Fitting a minibinder to a green algal GST domain

The surface that this minibinder covered was a patch of helix and neighbouring loops on a GST N-terminal domain-containing protein from Chlorophyta. It offered a proline and a phenylalanine side by side, with lysines, an asparagine and an aspartate around them.

The target sequence was: MAESLDTCLASATEPIVIFSYAGCPFCRKVEGALAEAKLPFKVIDFDADLDDGQTVHNEIHAKHKQKSVPLVFVKGKFIGGCNDGPEEWMGTMPLLKSGKLAAML

The 91-residue starting binder was: NLLRYYFSSLFFRSTEEFREALKLVGERLREGDREAYEIFKDAMRRMYEYHGEGNLNDVIEELEEMYEEGELDEEMLELLTSIAREVKESQ

Every structure and every effect on binding described here was computed, and none was measured.

At the outset, the binder's Phe11 and Phe12 lay along the target from Ala22 to Pro25, while its Phe18, Asp58 and Val59 gathered around target Phe26. Its Glu62 and Glu65 paired with target Lys29. Each mutant was made from the working design, the best so far, and judged against it.

We begin with F11M, D58V and E65D, which together were expected to hurt binding badly. The original residues had touched target Ala22 and Gly23, hydrogen-bonded to Asn83, and formed salt bridges with Lys29 and Lys97. The mutant could not be placed reliably on the target, so no single swap could be blamed.

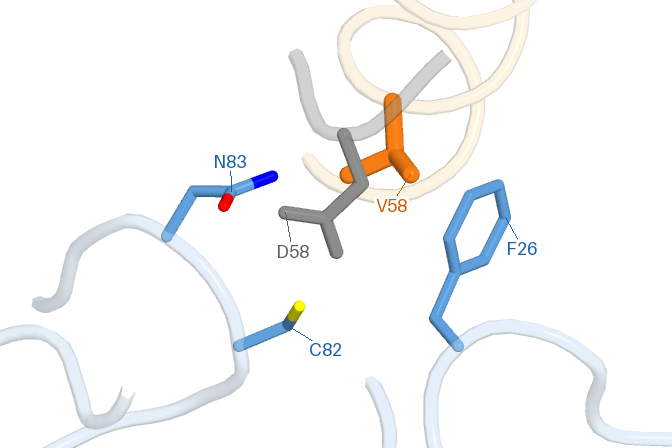
Binder swap D58V, with the old side chain gray, the new one orange, and target Phe26, Cys82 and Asn83 blue. Dashes in these pictures mark polar contacts in a single prediction; the description keeps to bonds found in a majority of the models.

T15I with N55T was expected to help. In the binder's second helix, isoleucine gave up threonine's hydrogen bonding but rested against target Pro25 and Phe26 as well as Lys29, plausibly a better match for those nonpolar rings. Position 55 stayed at the fringe, though its share could not be separated. Both swaps entered the working design.

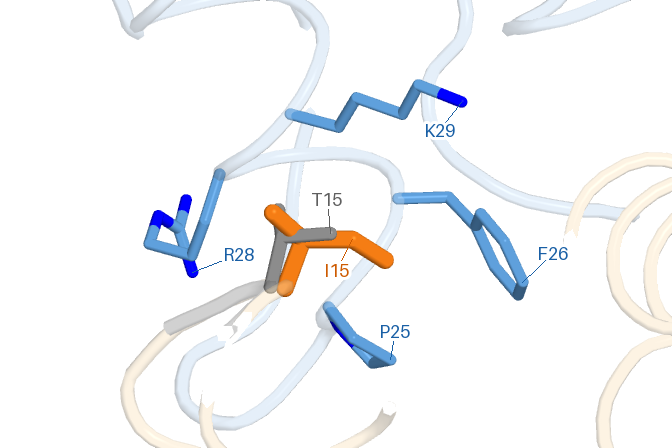
T15I beside target Pro25, Phe26, Arg28 and Lys29.

The next mutant combined H51Y, E53P and G54R, and it was expected to help as well. Binder His51 had made a backbone hydrogen bond to target Ser68, whereas tyrosine lay against Tyr21, Gly23, Cys24 and Val69, bonding to the backbones of Gly23 and Val69. Where glycine had hardly reached the target, Arg54 met Gln66, Ser68 and Gly85 and formed a salt bridge with Asp84. Binder Pro53 only grazed the surface. The larger side chains probably filled unused space, and all three swaps were carried forward.

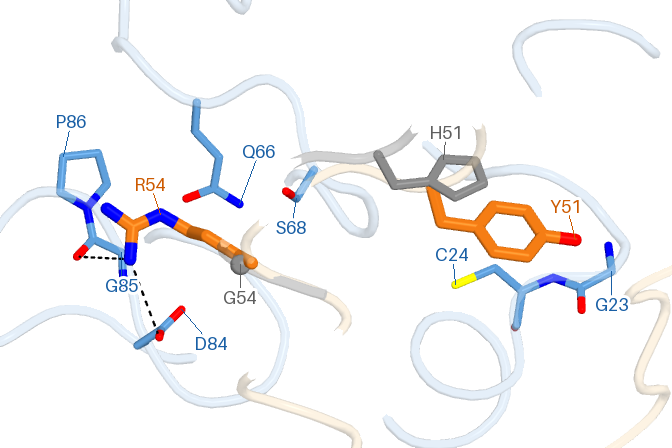
H51Y and G54R among target Gly23, Cys24, Gln66, Ser68, Asp84 and Gly85.

F12L and Y51N were expected to hurt. Leucine lost phenylalanine's packing against target Pro25 and its backbone bond to Gly23. Asparagine preserved tyrosine's hydrogen bonds but no longer covered Tyr21, Gly23 or Cys24, suggesting that those bonds could not stand in for aromatic bulk.

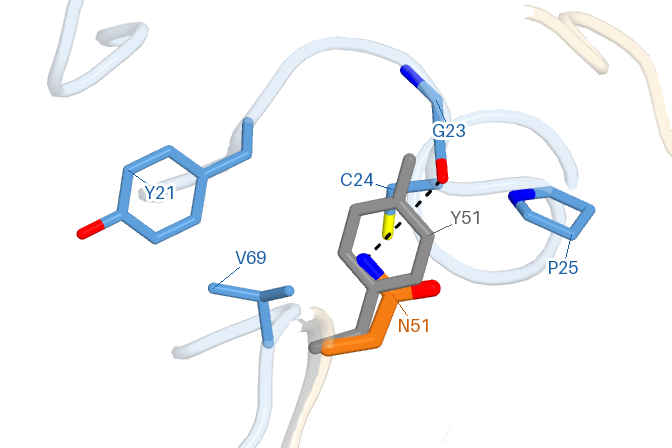
Y51N near target Tyr21, Gly23, Cys24 and Val69.

For F11S with D58W, little change in binding was expected. Serine surrendered the packing on target Ala22 and Gly23. Tryptophan lost aspartate's bonds to Asn83, but spread from Phe26 across Val69 and the loop from Gly81 to Asp84. A gain may have offset a loss, and the working design stayed as it was.

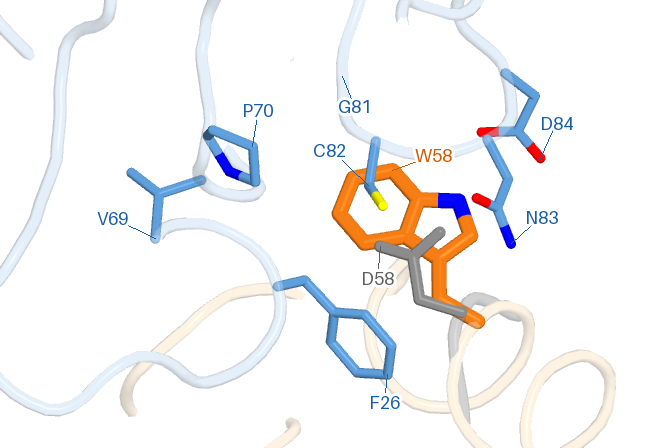
D58W with target Phe26, Val69, Pro70 and Gly81 through Asp84.

Together, N57S, D58A and E62V were expected to hurt. Binder positions 58 and 62 still touched target Phe26, but the three swaps removed hydrogen bonds to Asp84 and Asn83 and a salt bridge to Lys29. Nonpolar contact alone apparently did not replace these polar links.

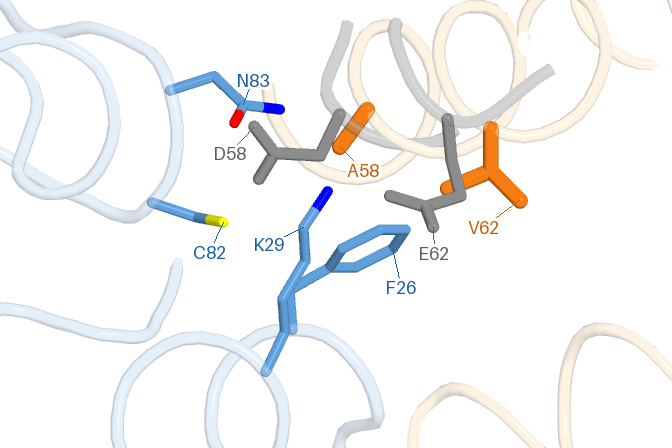
D58A and E62V beside target Phe26, Lys29, Cys82 and Asn83.

The pair P53I and D58Y was expected to leave binding about where it was. Binder Ile53 gained a backbone bond to target Ser68, and tyrosine exchanged aspartate's bonds to Asn83 for bonds to Cys82 and Asp84. Meanwhile, binder Tyr51, Arg54 and Asn57 lost hydrogen bonds, perhaps cancelling any benefit. Neither swap was kept.

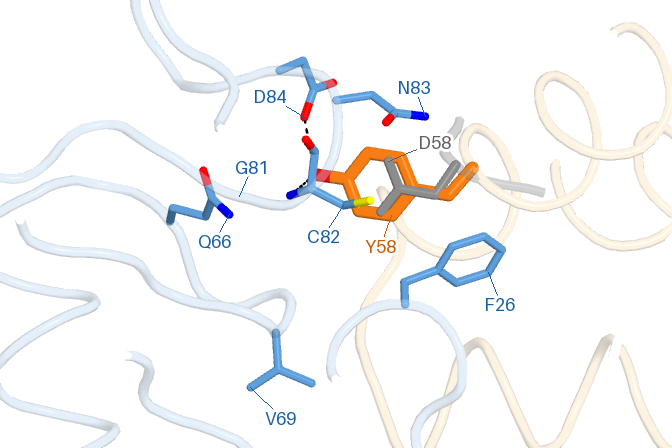
D58Y near target Phe26, Cys82, Asn83 and Asp84.

G52L and V59K were expected to hurt severely. Binder Gly52 had only brushed target Ser68, while Val59 had leaned on Phe26. No trustworthy arrangement of the complex emerged, so crowding in the binder's loop, or a charge forced against a nonpolar ring, remained only possible explanations.

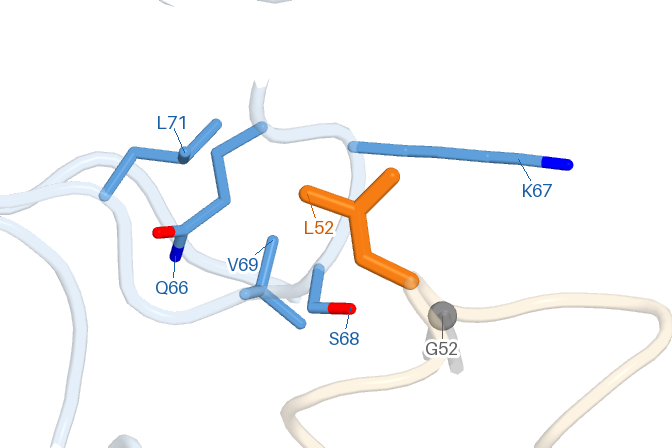
G52L overlaid on the working design's pose, near target Gln66, Lys67, Ser68 and Val69.

Y51H, R54G and T55N restored three starting residues, a move expected to hurt. Histidine still reached target Tyr21 but let go of Gly23 and Cys24, and glycine forfeited the Asp84 salt bridge. A new bond from binder Asn55 to the backbone of target Val69 seemingly fell short of compensating.

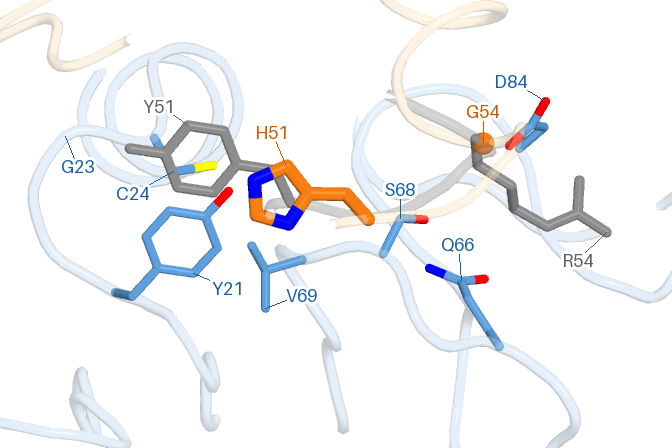
Y51H and R54G among target Tyr21, Gly23, Cys24, Ser68 and Asp84.

A mutant carrying D58N and E62V was expected to hurt binding. Asparagine removed a negative charge near target Asp84 and still bonded to Asn83, though no longer to its backbone. Valine again lost the Lys29 salt bridge. Both mutants containing E62V had thus fared worse, which pointed to that bridge without isolating it.

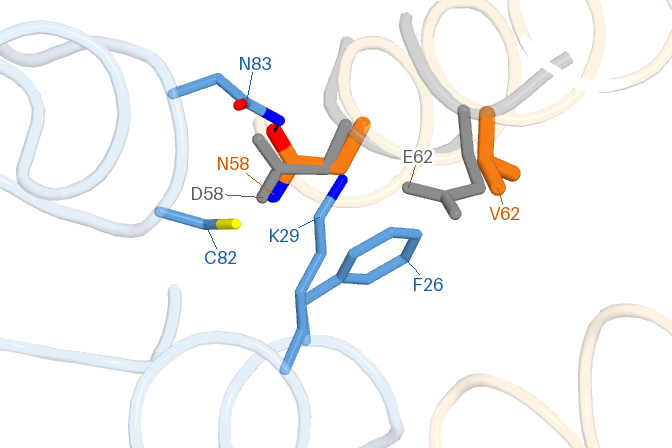
D58N and E62V with target Phe26, Lys29, Cys82 and Asn83.

F12Y, F18P and E62K were expected to hurt a great deal. Both phenylalanines had rested on target Pro25, and the glutamate had paired with Lys29. The mutant's position on the target was uncertain, but proline could have disrupted the binder's second helix, and lysine could have repelled Lys29.

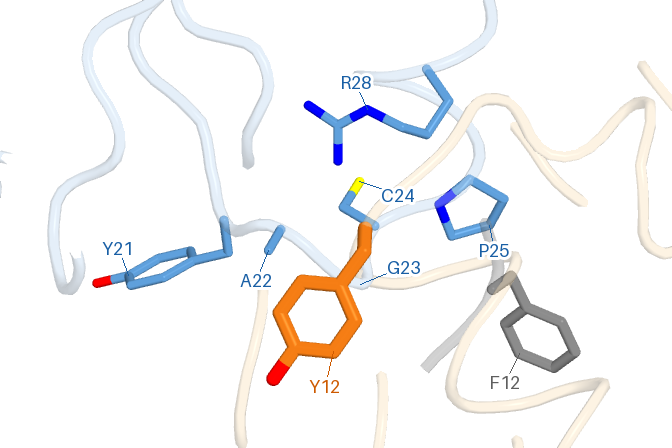
F12Y overlaid on the working design's pose, beside target Gly23, Pro25 and Arg28.

Next came I15L, E49N and D58E, a combination expected to hurt. Leucine held on to target Lys29 but lost isoleucine's contact with Pro25 and Phe26, so side-chain shape may have mattered. Binder position 49 had scarcely touched the target. Glutamate kept the bonds to Asn83, although binder Arg54 and Asn57 lost hydrogen bonds nearby.

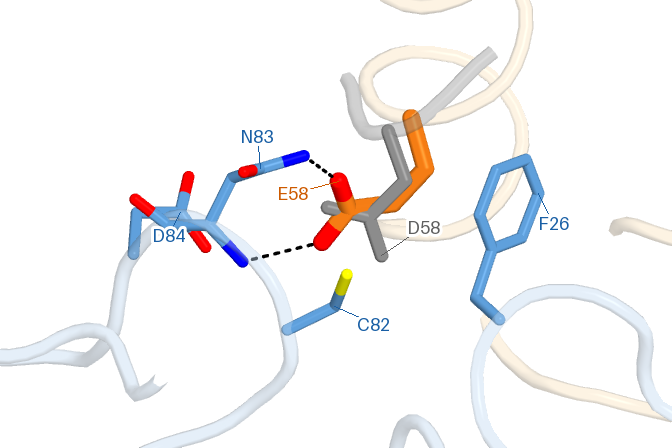
D58E beside target Phe26, Cys82, Asn83 and Asp84.

With L10F, P53I and D58E, binding was expected to suffer heavily. Binder positions 10 and 53 made little contact before or after, and Glu58 still bonded to target Asn83. Elsewhere, binder Tyr51 lost its hold on target Gly23, and binder Met47 came off Pro25. These shifts did not clearly explain so large a drop.

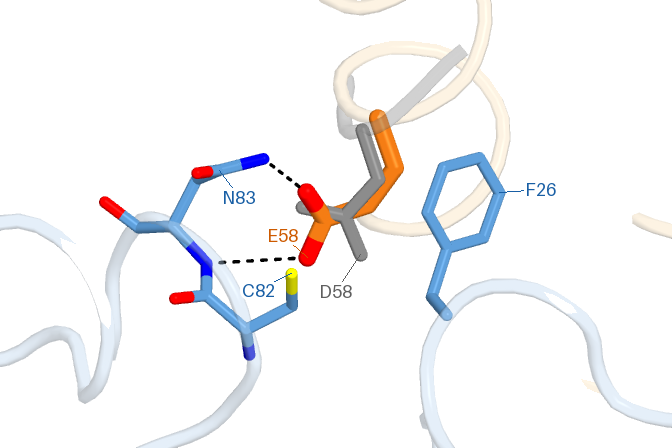
D58E near target Phe26, Cys82 and Asn83.

The swaps L10F, F12L and R54M were expected to hurt sharply. Binder Phe10 found no lasting contact, and Leu12 again lost the grip on target Gly23 and Pro25. Methionine retained the backbone bond to Ser68 but neither arginine's packing nor its Asp84 salt bridge, so two parts of the interface probably weakened at once.

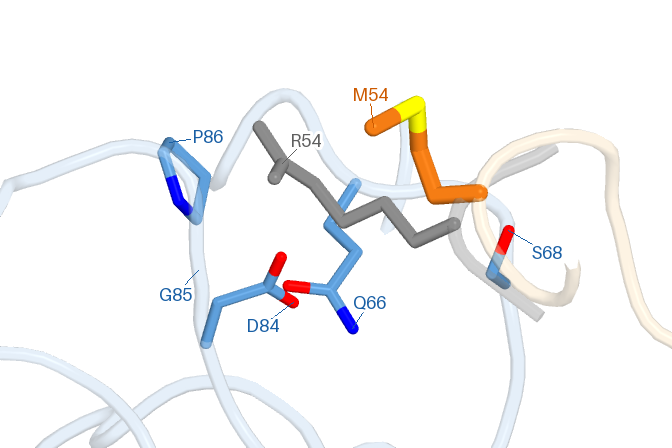
R54M among target Gln66, Ser68, Asp84 and Gly85.

L10N, S14R and E61K were expected to make no real difference, and were not kept. Binder loop positions 10 and 14 only skimmed the target, and lysine lay against target Asn83 much as glutamate had. These positions appeared tolerant of such changes.

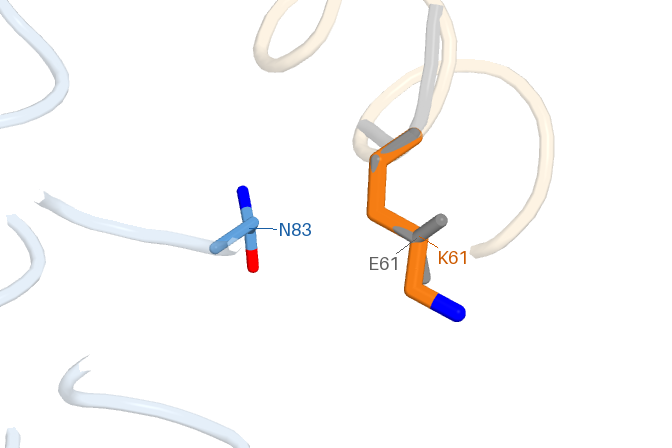
E61K next to target Asn83.

G52T, R54K and D58F were expected to hurt greatly. Threonine added contacts with target Lys67 and Ser68. Lysine kept the Asp84 salt bridge but lost arginine's packing, while phenylalanine lost the hydrogen bonds to Asn83. Binder Tyr51 also slipped off target Tyr21 and Gly23. In this company, a positive charge at position 54 was evidently not enough.

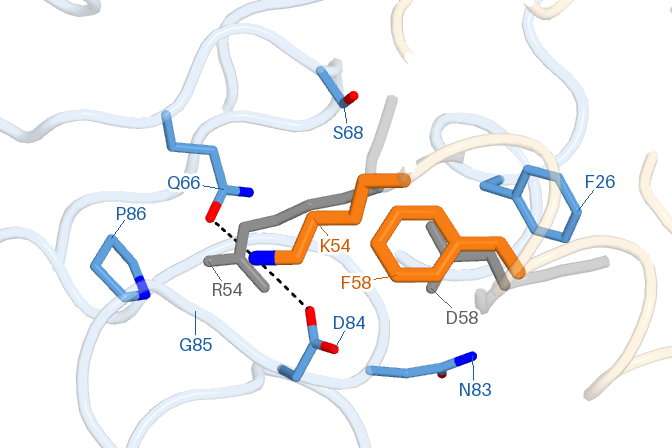
R54K and D58F with target Phe26, Gln66, Ser68, Asn83 and Asp84.

The best design overall therefore carried T15I, H51Y, E53P, G54R and N55T, and it was predicted to bind better than the start.

Its sequence was: NLLRYYFSSLFFRSIEEFREALKLVGERLREGDREAYEIFKDAMRRMYEYYGPRTLNDVIEELEEMYEEGELDEEMLELLTSIAREVKESQ

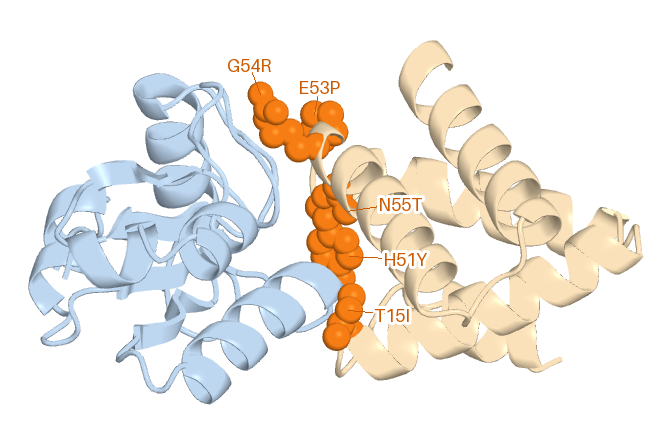
The final complex, with the target pale blue, the binder pale orange, and side chains that differ from the start as orange spheres.

So what did this target want? The predictions favored nonpolar cover for target Pro25 and Phe26, supplied by binder Phe12, Ile15, Phe18, Met47 and Val59. They favored a tyrosine at binder position 51, able both to pack and to hydrogen-bond around target Gly23, and an arginine at 54, stretching along the target's loops to Asp84. They also favored an acidic side chain at binder position 62, facing target Lys29 alongside binder Glu65. At position 58, aspartate bonded to target Asn83 was never bettered, though mutants with tryptophan or tyrosine held level.

Because swaps always came in groups, these preferences remained inferences. With that caution, the predictions argued against shrinking the binder's aromatics at 12 and 51, replacing Arg54 or Glu62, enlarging Gly52, lengthening Asp58 to glutamate, or putting proline at 18 or lysine at 59.